# Exploring substitutions in a nanobody against a DUF234 protein

The target was a DUF234 domain-containing protein from an unclassified member of the Methanosarcinales, and its sequence may represent just one domain. The site spanned strands, helices and loops, with hydrophobic side chains lying among lysines and aspartates.

Target sequence: MSNRFDRIGKWWHRDKEIDLVALNEKSREILFIECKWKDMSPGAAKRELGKLEEKSEHVLYDSNKKDFGLIAKSIDKKEDLRQAGYLVMDLSDFRSKIG

Starting nanobody: QVQLQESGGGLVQAGGSLRLSCAASGSIFAVLLMGWYRQAPGKQRELVAHSSSSGDTDYADSVKGRFTISRDNAKNTVYLQMNSLKPEDTAVYYCNALAFNRGEPIDFYWGQGTQVTVSS

Nothing was measured experimentally; all structures and binding effects were computational predictions. Each mutant was built on the best design so far, the incumbent, and compared with it. Numbering runs sequentially along each chain and follows no antibody scheme.

## Phe108→Leu

The first mutant put leucine in place of the binder's CDR3 Phe108, which sat against the target's Trp37, Leu91, Phe94 and Ile98. Predicted binding weakened relative to the incumbent. The mutant could not be placed reliably, but leucine probably filled this hydrophobic site less fully than the aromatic ring had.

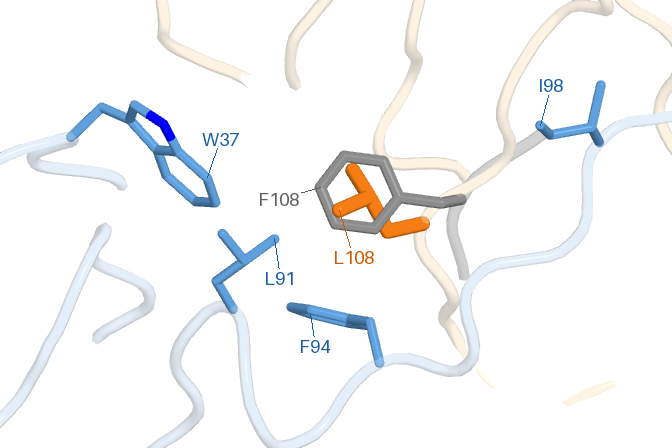
Phe108→Leu, with the old side chain in gray, the new one in orange and the target's Trp37, Leu91, Phe94 and Ile98 in blue. Dashes in these pictures mark polar contacts in a single prediction; the text follows the consensus of the predictions, so the two can differ.

## Leu33→Ala and Phe100→Leu

Leu33 in CDR1, which rested on the target's Trp37, became alanine, while Phe100 in CDR3, which met the target's Ile8 and Leu20, became leucine. The computed result was a large loss. No dependable pose emerged. Trimming two hydrophobic contacts plausibly left gaps, though their separate costs were unknown.

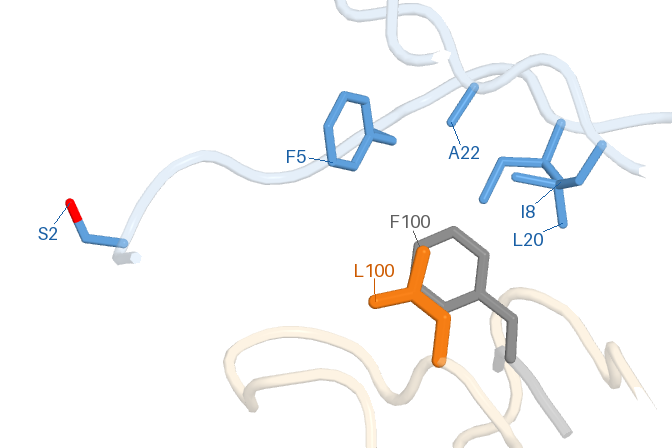
Phe100→Leu beside the target's Phe5, Ile8, Leu20 and Ala22.

## Leu32→Gly and Leu33→Arg

Glycine replaced Leu32, which lay against the target's Asp19, Leu20 and Cys35, and arginine replaced Leu33 beside the target's Trp37. Modelled binding dropped sharply, and the binder's position was uncertain. Glycine may have left a cavity and loosened CDR1, while arginine may have brought unwelcome positive charge near the target's Lys73.

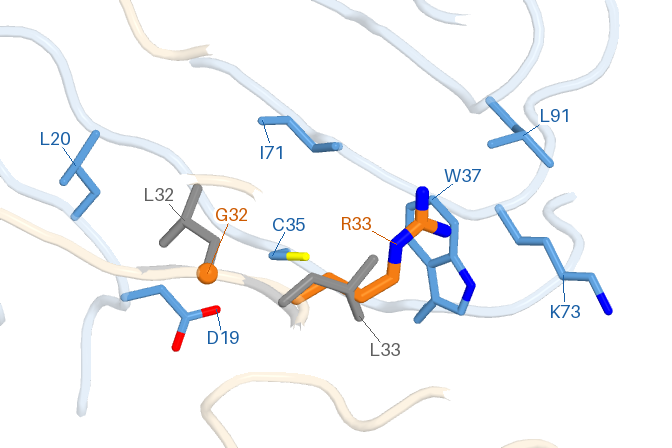
Leu32→Gly and Leu33→Arg, laid onto the earlier pose, with the target's Asp19, Leu20, Cys35, Trp37 and Lys73.

## Leu33→Ser and Phe108→Asp

Serine went in at Leu33 and aspartate at Phe108. Both original residues touched the target's Trp37, and Phe108 also reached its Leu91, Phe94 and Ile98. Binding was predicted to be far weaker than the incumbent's. With no trustworthy structure, the likely explanation was chemical: polar groups are costly to bury against hydrophobic surfaces, especially when charged.

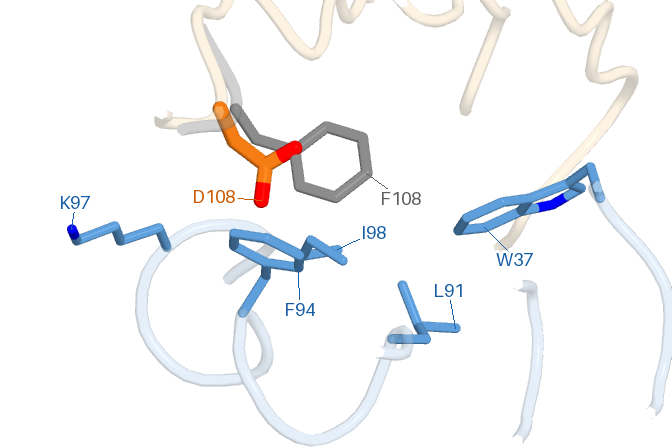
Phe108→Asp, superimposed on the earlier pose, among the target's Trp37, Leu91, Phe94 and Ile98.

## Glu104→Gln and Pro105→Ile

Neither Glu104 nor Pro105 in CDR3 touched the target consistently before they became glutamine and isoleucine. The prediction was parity with the incumbent, which stayed in place.

Gln104 settled against the target's Ser2, Asn3 and Phe5 and hydrogen-bonded to the backbone of its Arg4 and Phe5, while Ile105 found no lasting partner. Elsewhere, the binder's Asp58 lost its salt bridge to the target's Lys73, perhaps offsetting the new contacts.

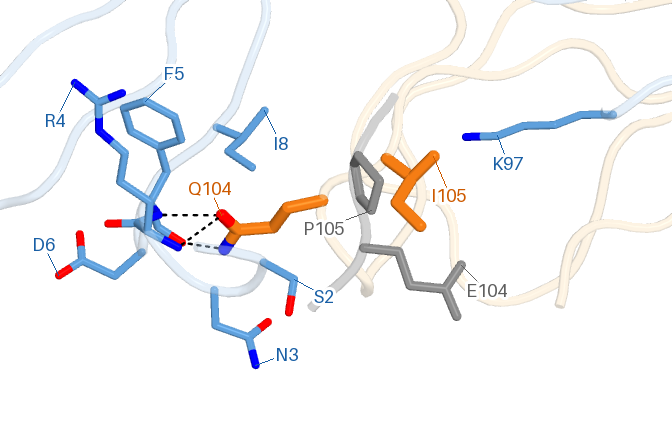
Glu104→Gln and Pro105→Ile with the target's Ser2, Asn3, Arg4 and Phe5.

## Ser53→His and Ser54→Val

In CDR2, histidine replaced Ser53, which grazed the target's Lys10 and Asp19, and valine replaced Ser54, which brushed its Asp19 and Cys35. Expected binding fell. The pose was too uncertain to show why, but bulkier side chains may have crowded a spot suited to small polar ones.

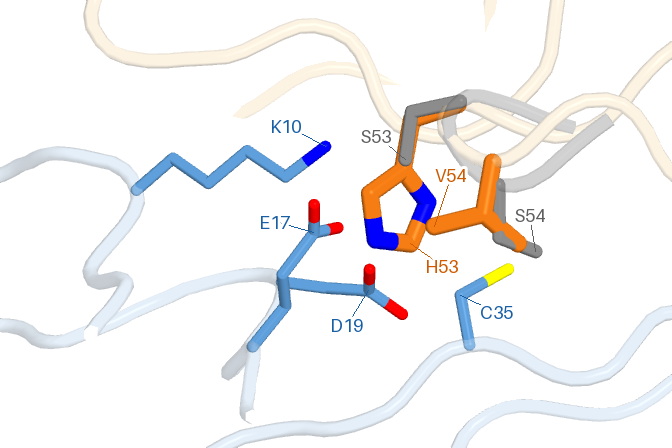
Ser53→His and Ser54→Val, overlaid on the earlier pose, near the target's Lys10, Glu17, Asp19 and Cys35.

## Phe108→Thr

This mutant exchanged Phe108 for threonine, removing the ring from among the target's Trp37, Leu91, Phe94 and Ile98. Predicted binding weakened greatly, and no reliable pose was found. The penalty exceeded that for leucine, suggesting that both bulk and hydrophobic character mattered here.

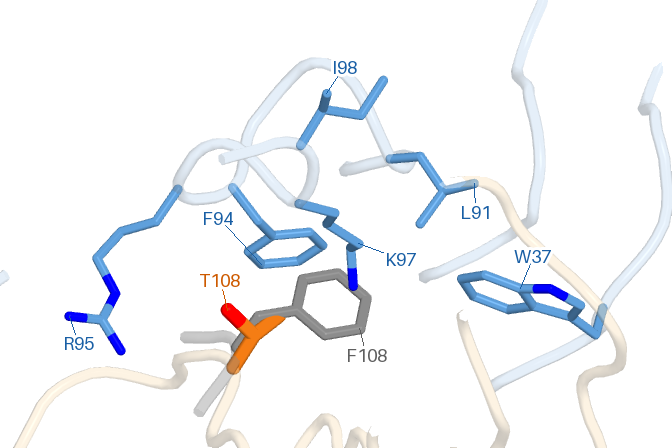
Phe108→Thr facing the target's Trp37, Leu91, Phe94 and Ile98.

## Leu32→Glu and Asp56→Glu

Glutamate replaced both Leu32, which contacted the target's Asp19, Leu20 and Cys35, and CDR2's Asp56, which only just reached the target's Lys36. The computed result was a loss, leaving the starting design as incumbent. The new contacts could not be established. Repulsion between Glu32 and the target's Asp19 was a plausible cause, although neither substitution was tried alone.

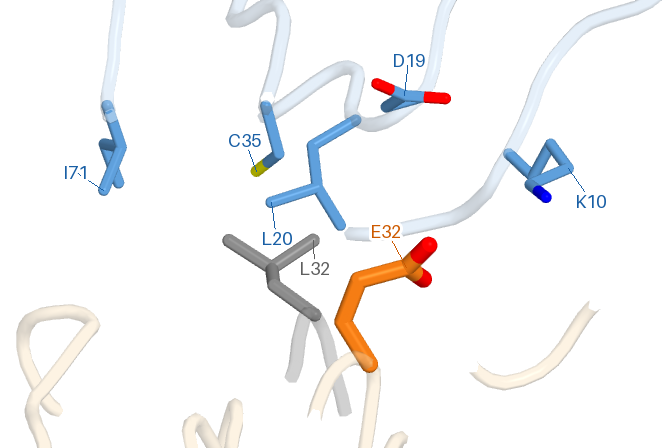
Leu32→Glu near the target's Lys10, Asp19, Leu20 and Cys35.

## Arg102→Leu

Arg102 in CDR3, which made only glancing contact with the target's Asp6, became leucine. Modelled binding rose, and this mutant became the incumbent.

Leu102 nestled against the target's Phe5, Asp6 and Ile8. An arginine near an aspartate can look attractive, but this one had formed no steady salt bridge. A compact hydrophobic side chain apparently made better use of the neighboring nonpolar surface.

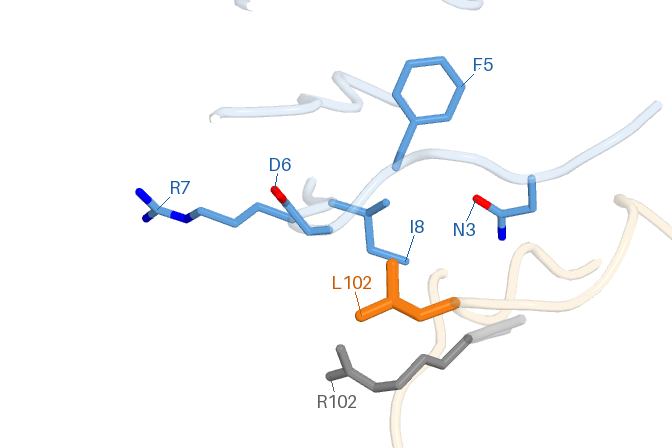
Arg102→Leu alongside the target's Phe5, Asp6, Arg7 and Ile8.

## Ile28→Asp and Asp58→Glu

Ile28 in CDR1, which had no consistent target contact, became aspartate, and Asp58 in CDR2, salt-bridged to the target's Lys73, became glutamate. Predicted binding improved, and both substitutions were carried forward.

Glu58 kept the salt bridge, lay along Lys73 and added a hydrogen bond to the target's Trp37, while Asp28 skimmed the target's Ile8. Glutamate's longer reach may have helped, but the gain belonged to the pair.

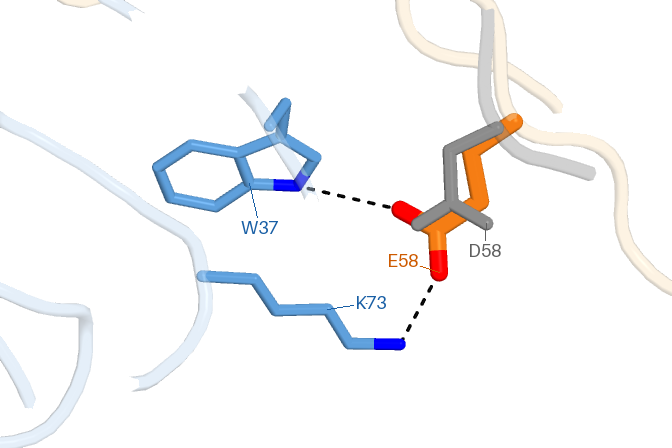
Asp58→Glu with the target's Trp37 and Lys73.

## Ser53→Tyr and Phe108→Val

Tyrosine replaced Ser53, which by now hydrogen-bonded to the target's Asp19 and, through its own backbone, to the target's Lys10. Valine replaced Phe108 against the target's Trp37, Leu91, Phe94 and Ile98. The outcome was a predicted loss relative to the incumbent.

Tyr53 leaned on Lys10 but made neither hydrogen bond. Val108 touched the target's Phe94, Ser96, Lys97 and Ile98 but no longer reached Trp37 or Leu91. These losses seemingly outweighed new contacts elsewhere, where the binder's Leu32 met the target's Leu20 and the binder's Asp56 formed a salt bridge with the target's Lys36.

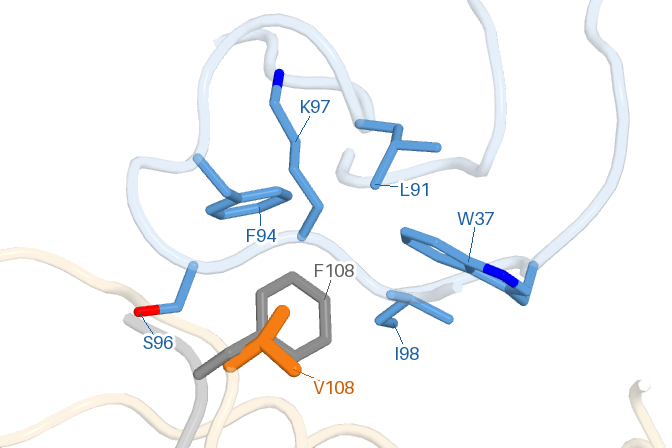
Phe108→Val with the target's Trp37, Leu91, Phe94, Ser96, Lys97 and Ile98.

## Ala30→Val and Asn101→Thr

Ala30 in CDR1, lightly touching the target's Ile8 and Leu20, became valine, and Asn101 in CDR3, just within reach of the target's Ser2, became threonine. Computed binding rose, making this the new incumbent.

Val30 fitted against the target's Ile8, Gly9 and Leu20, whereas Thr101 only grazed Ile8. The binder's Asp56 also gained contact with the target's Trp37, and its Ser53 lost the backbone bond to the target's Lys10. Fuller hydrophobic packing by valine was a reasonable explanation, though no mutant isolated it.

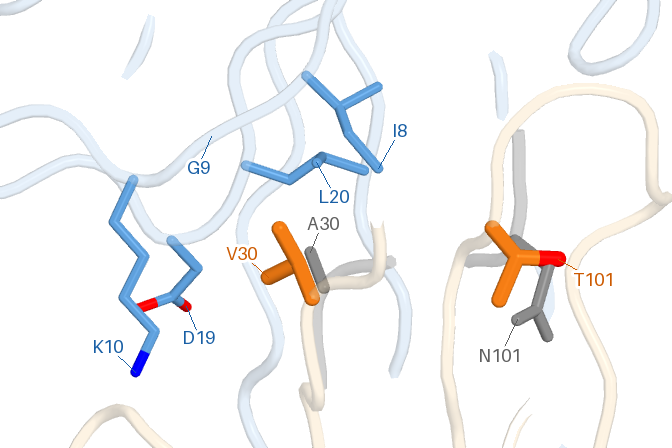
Ala30→Val and Asn101→Thr beside the target's Ile8, Gly9 and Leu20.

## Ile106→Leu

Ile106 in CDR3, which rested on the target's Ile71 and Phe94, was swapped for leucine. Predicted binding was essentially unchanged, so the incumbent was kept. Leu106 met the same residues, suggesting that this patch tolerated different branching in a hydrophobic side chain of equal size.

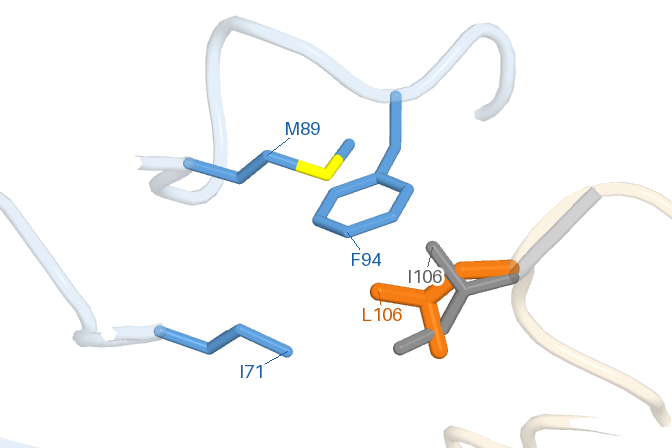
Ile106→Leu near the target's Ile71, Met89 and Phe94.

## Glu58→Asp

This mutant restored aspartate at position 58, where glutamate had hydrogen-bonded to the target's Trp37 and paired with its Lys73. The modelled result was parity, and Glu58 stayed.

Asp58 kept the packing and salt bridge with Lys73 but lacked the hydrogen bond, which therefore seemed dispensable in this background. That cast doubt on glutamate's reach as the source of the earlier paired gain.

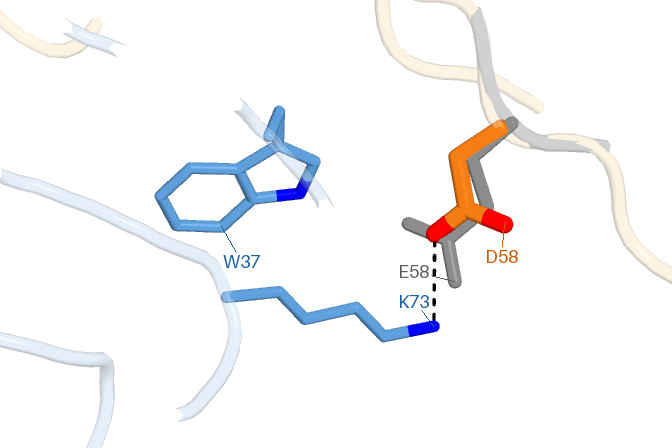
Glu58→Asp next to the target's Trp37 and Lys73.

## Phe100→Tyr and Glu104→Arg

Tyrosine replaced Phe100, then in contact with the target's Ser2, Ile8 and Leu20, and arginine replaced Glu104, whose backbone hydrogen-bonded to that same serine. Expected binding stayed about level, and neither substitution was adopted.

Tyr100 still covered Ile8 and Leu20 and made a hydrogen bond to the backbone of Ser2, while Arg104 merely brushed the target's Asn3. With the ring preserved, one hydrogen bond may simply have replaced another.

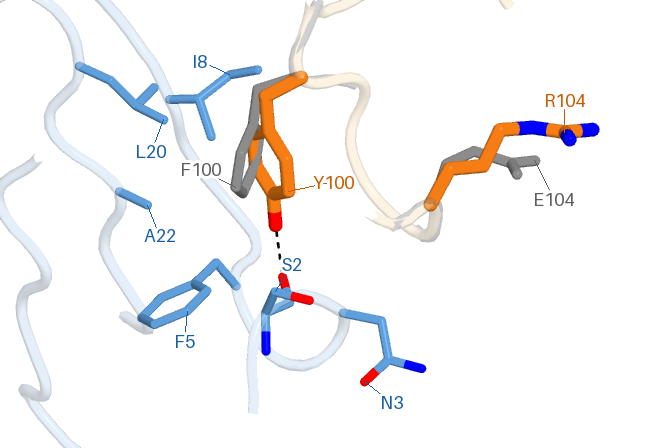
Phe100→Tyr and Glu104→Arg with the target's Ser2, Asn3, Ile8 and Leu20.

## Leu33→Met and Asp107→Ile

Leu33, against the target's Trp37, became methionine, and CDR3's Asp107, then hydrogen-bonded to the target's Ser96, became isoleucine. Predicted binding weakened relative to the incumbent.

Met33 maintained contact with Trp37, but Ile107 lost the hydrogen bond and only skimmed the target's Lys97. The binder's Tyr37 and Phe108 both lost contact with the target's Ile98, hinting that the pair of substitutions had loosened the fit against this loop.

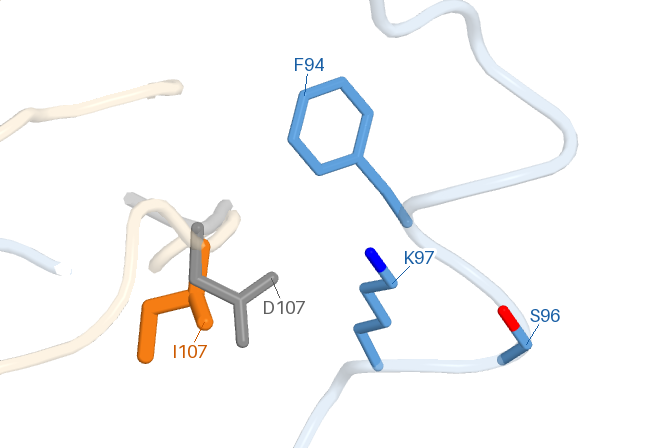
Asp107→Ile near the target's Phe94, Ser96 and Lys97.

## Ile106→Thr

Threonine took the place of Ile106 on the target's Ile71 and Phe94. The computed result was a loss, and the incumbent stood. Thr106 retained only a faint contact with Phe94, and the binder's Glu58 lost its hydrogen bond to the target's Trp37. Since leucine had been tolerated here, threonine was probably too small or too polar.

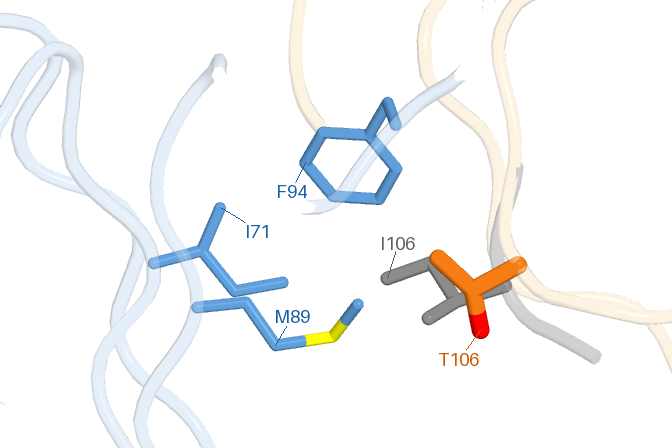
Ile106→Thr facing the target's Ile71, Met89 and Phe94.

## The final design

The best design carried Ile28→Asp, Ala30→Val, Asp58→Glu, Asn101→Thr and Arg102→Leu. Its predicted binding was far better than that of the starting nanobody, although confidence in the modelled interface was moderate.

Final nanobody: QVQLQESGGGLVQAGGSLRLSCAASGSDFVVLLMGWYRQAPGKQRELVAHSSSSGDTEYADSVKGRFTISRDNAKNTVYLQMNSLKPEDTAVYYCNALAFTLGEPIDFYWGQGTQVTVSS

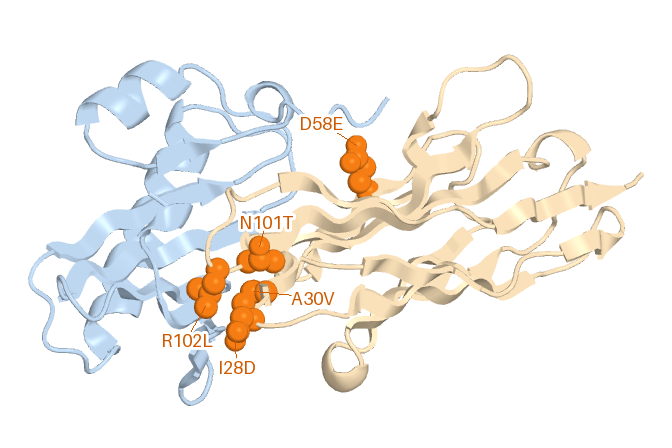
The whole final complex, with the target in pale blue, the binder in pale orange and side chains that differ from the start as orange spheres.

## What this target wants from a binder

The predictions favored hydrophobic coverage of two regions. Around the target's Phe5, Ile8 and Leu20, the binder supplied Val30, Leu102 and an aromatic ring at position 100, with Leu102 the only gain traced to a single substitution. Across the target's Ile71, Leu91, Phe94 and Ile98, the preference was for phenylalanine at binder position 108 and isoleucine or leucine at 106. The binder's Leu98 and framework residues Tyr37 and Trp110 also lined this region but were never varied.

Elsewhere, the favored designs kept Leu32 by the target's Cys35 and Leu33 on its Trp37. Their polar contacts included serines at 53 and 54 bonding to the target's Asp19 and Cys35 backbone, Asp56 paired with the target's Lys38, either acidic residue at 58 for the target's Lys73, and Asp107 for its Ser96.

The predictions argued most clearly against shrinking Phe108 or placing a small polar residue at 106 or 108. On the weaker evidence of paired substitutions, they also discouraged tiny or charged residues at 32 and 33, extra bulk at 53 and 54, and giving up the ring at 100 or the aspartate at 107.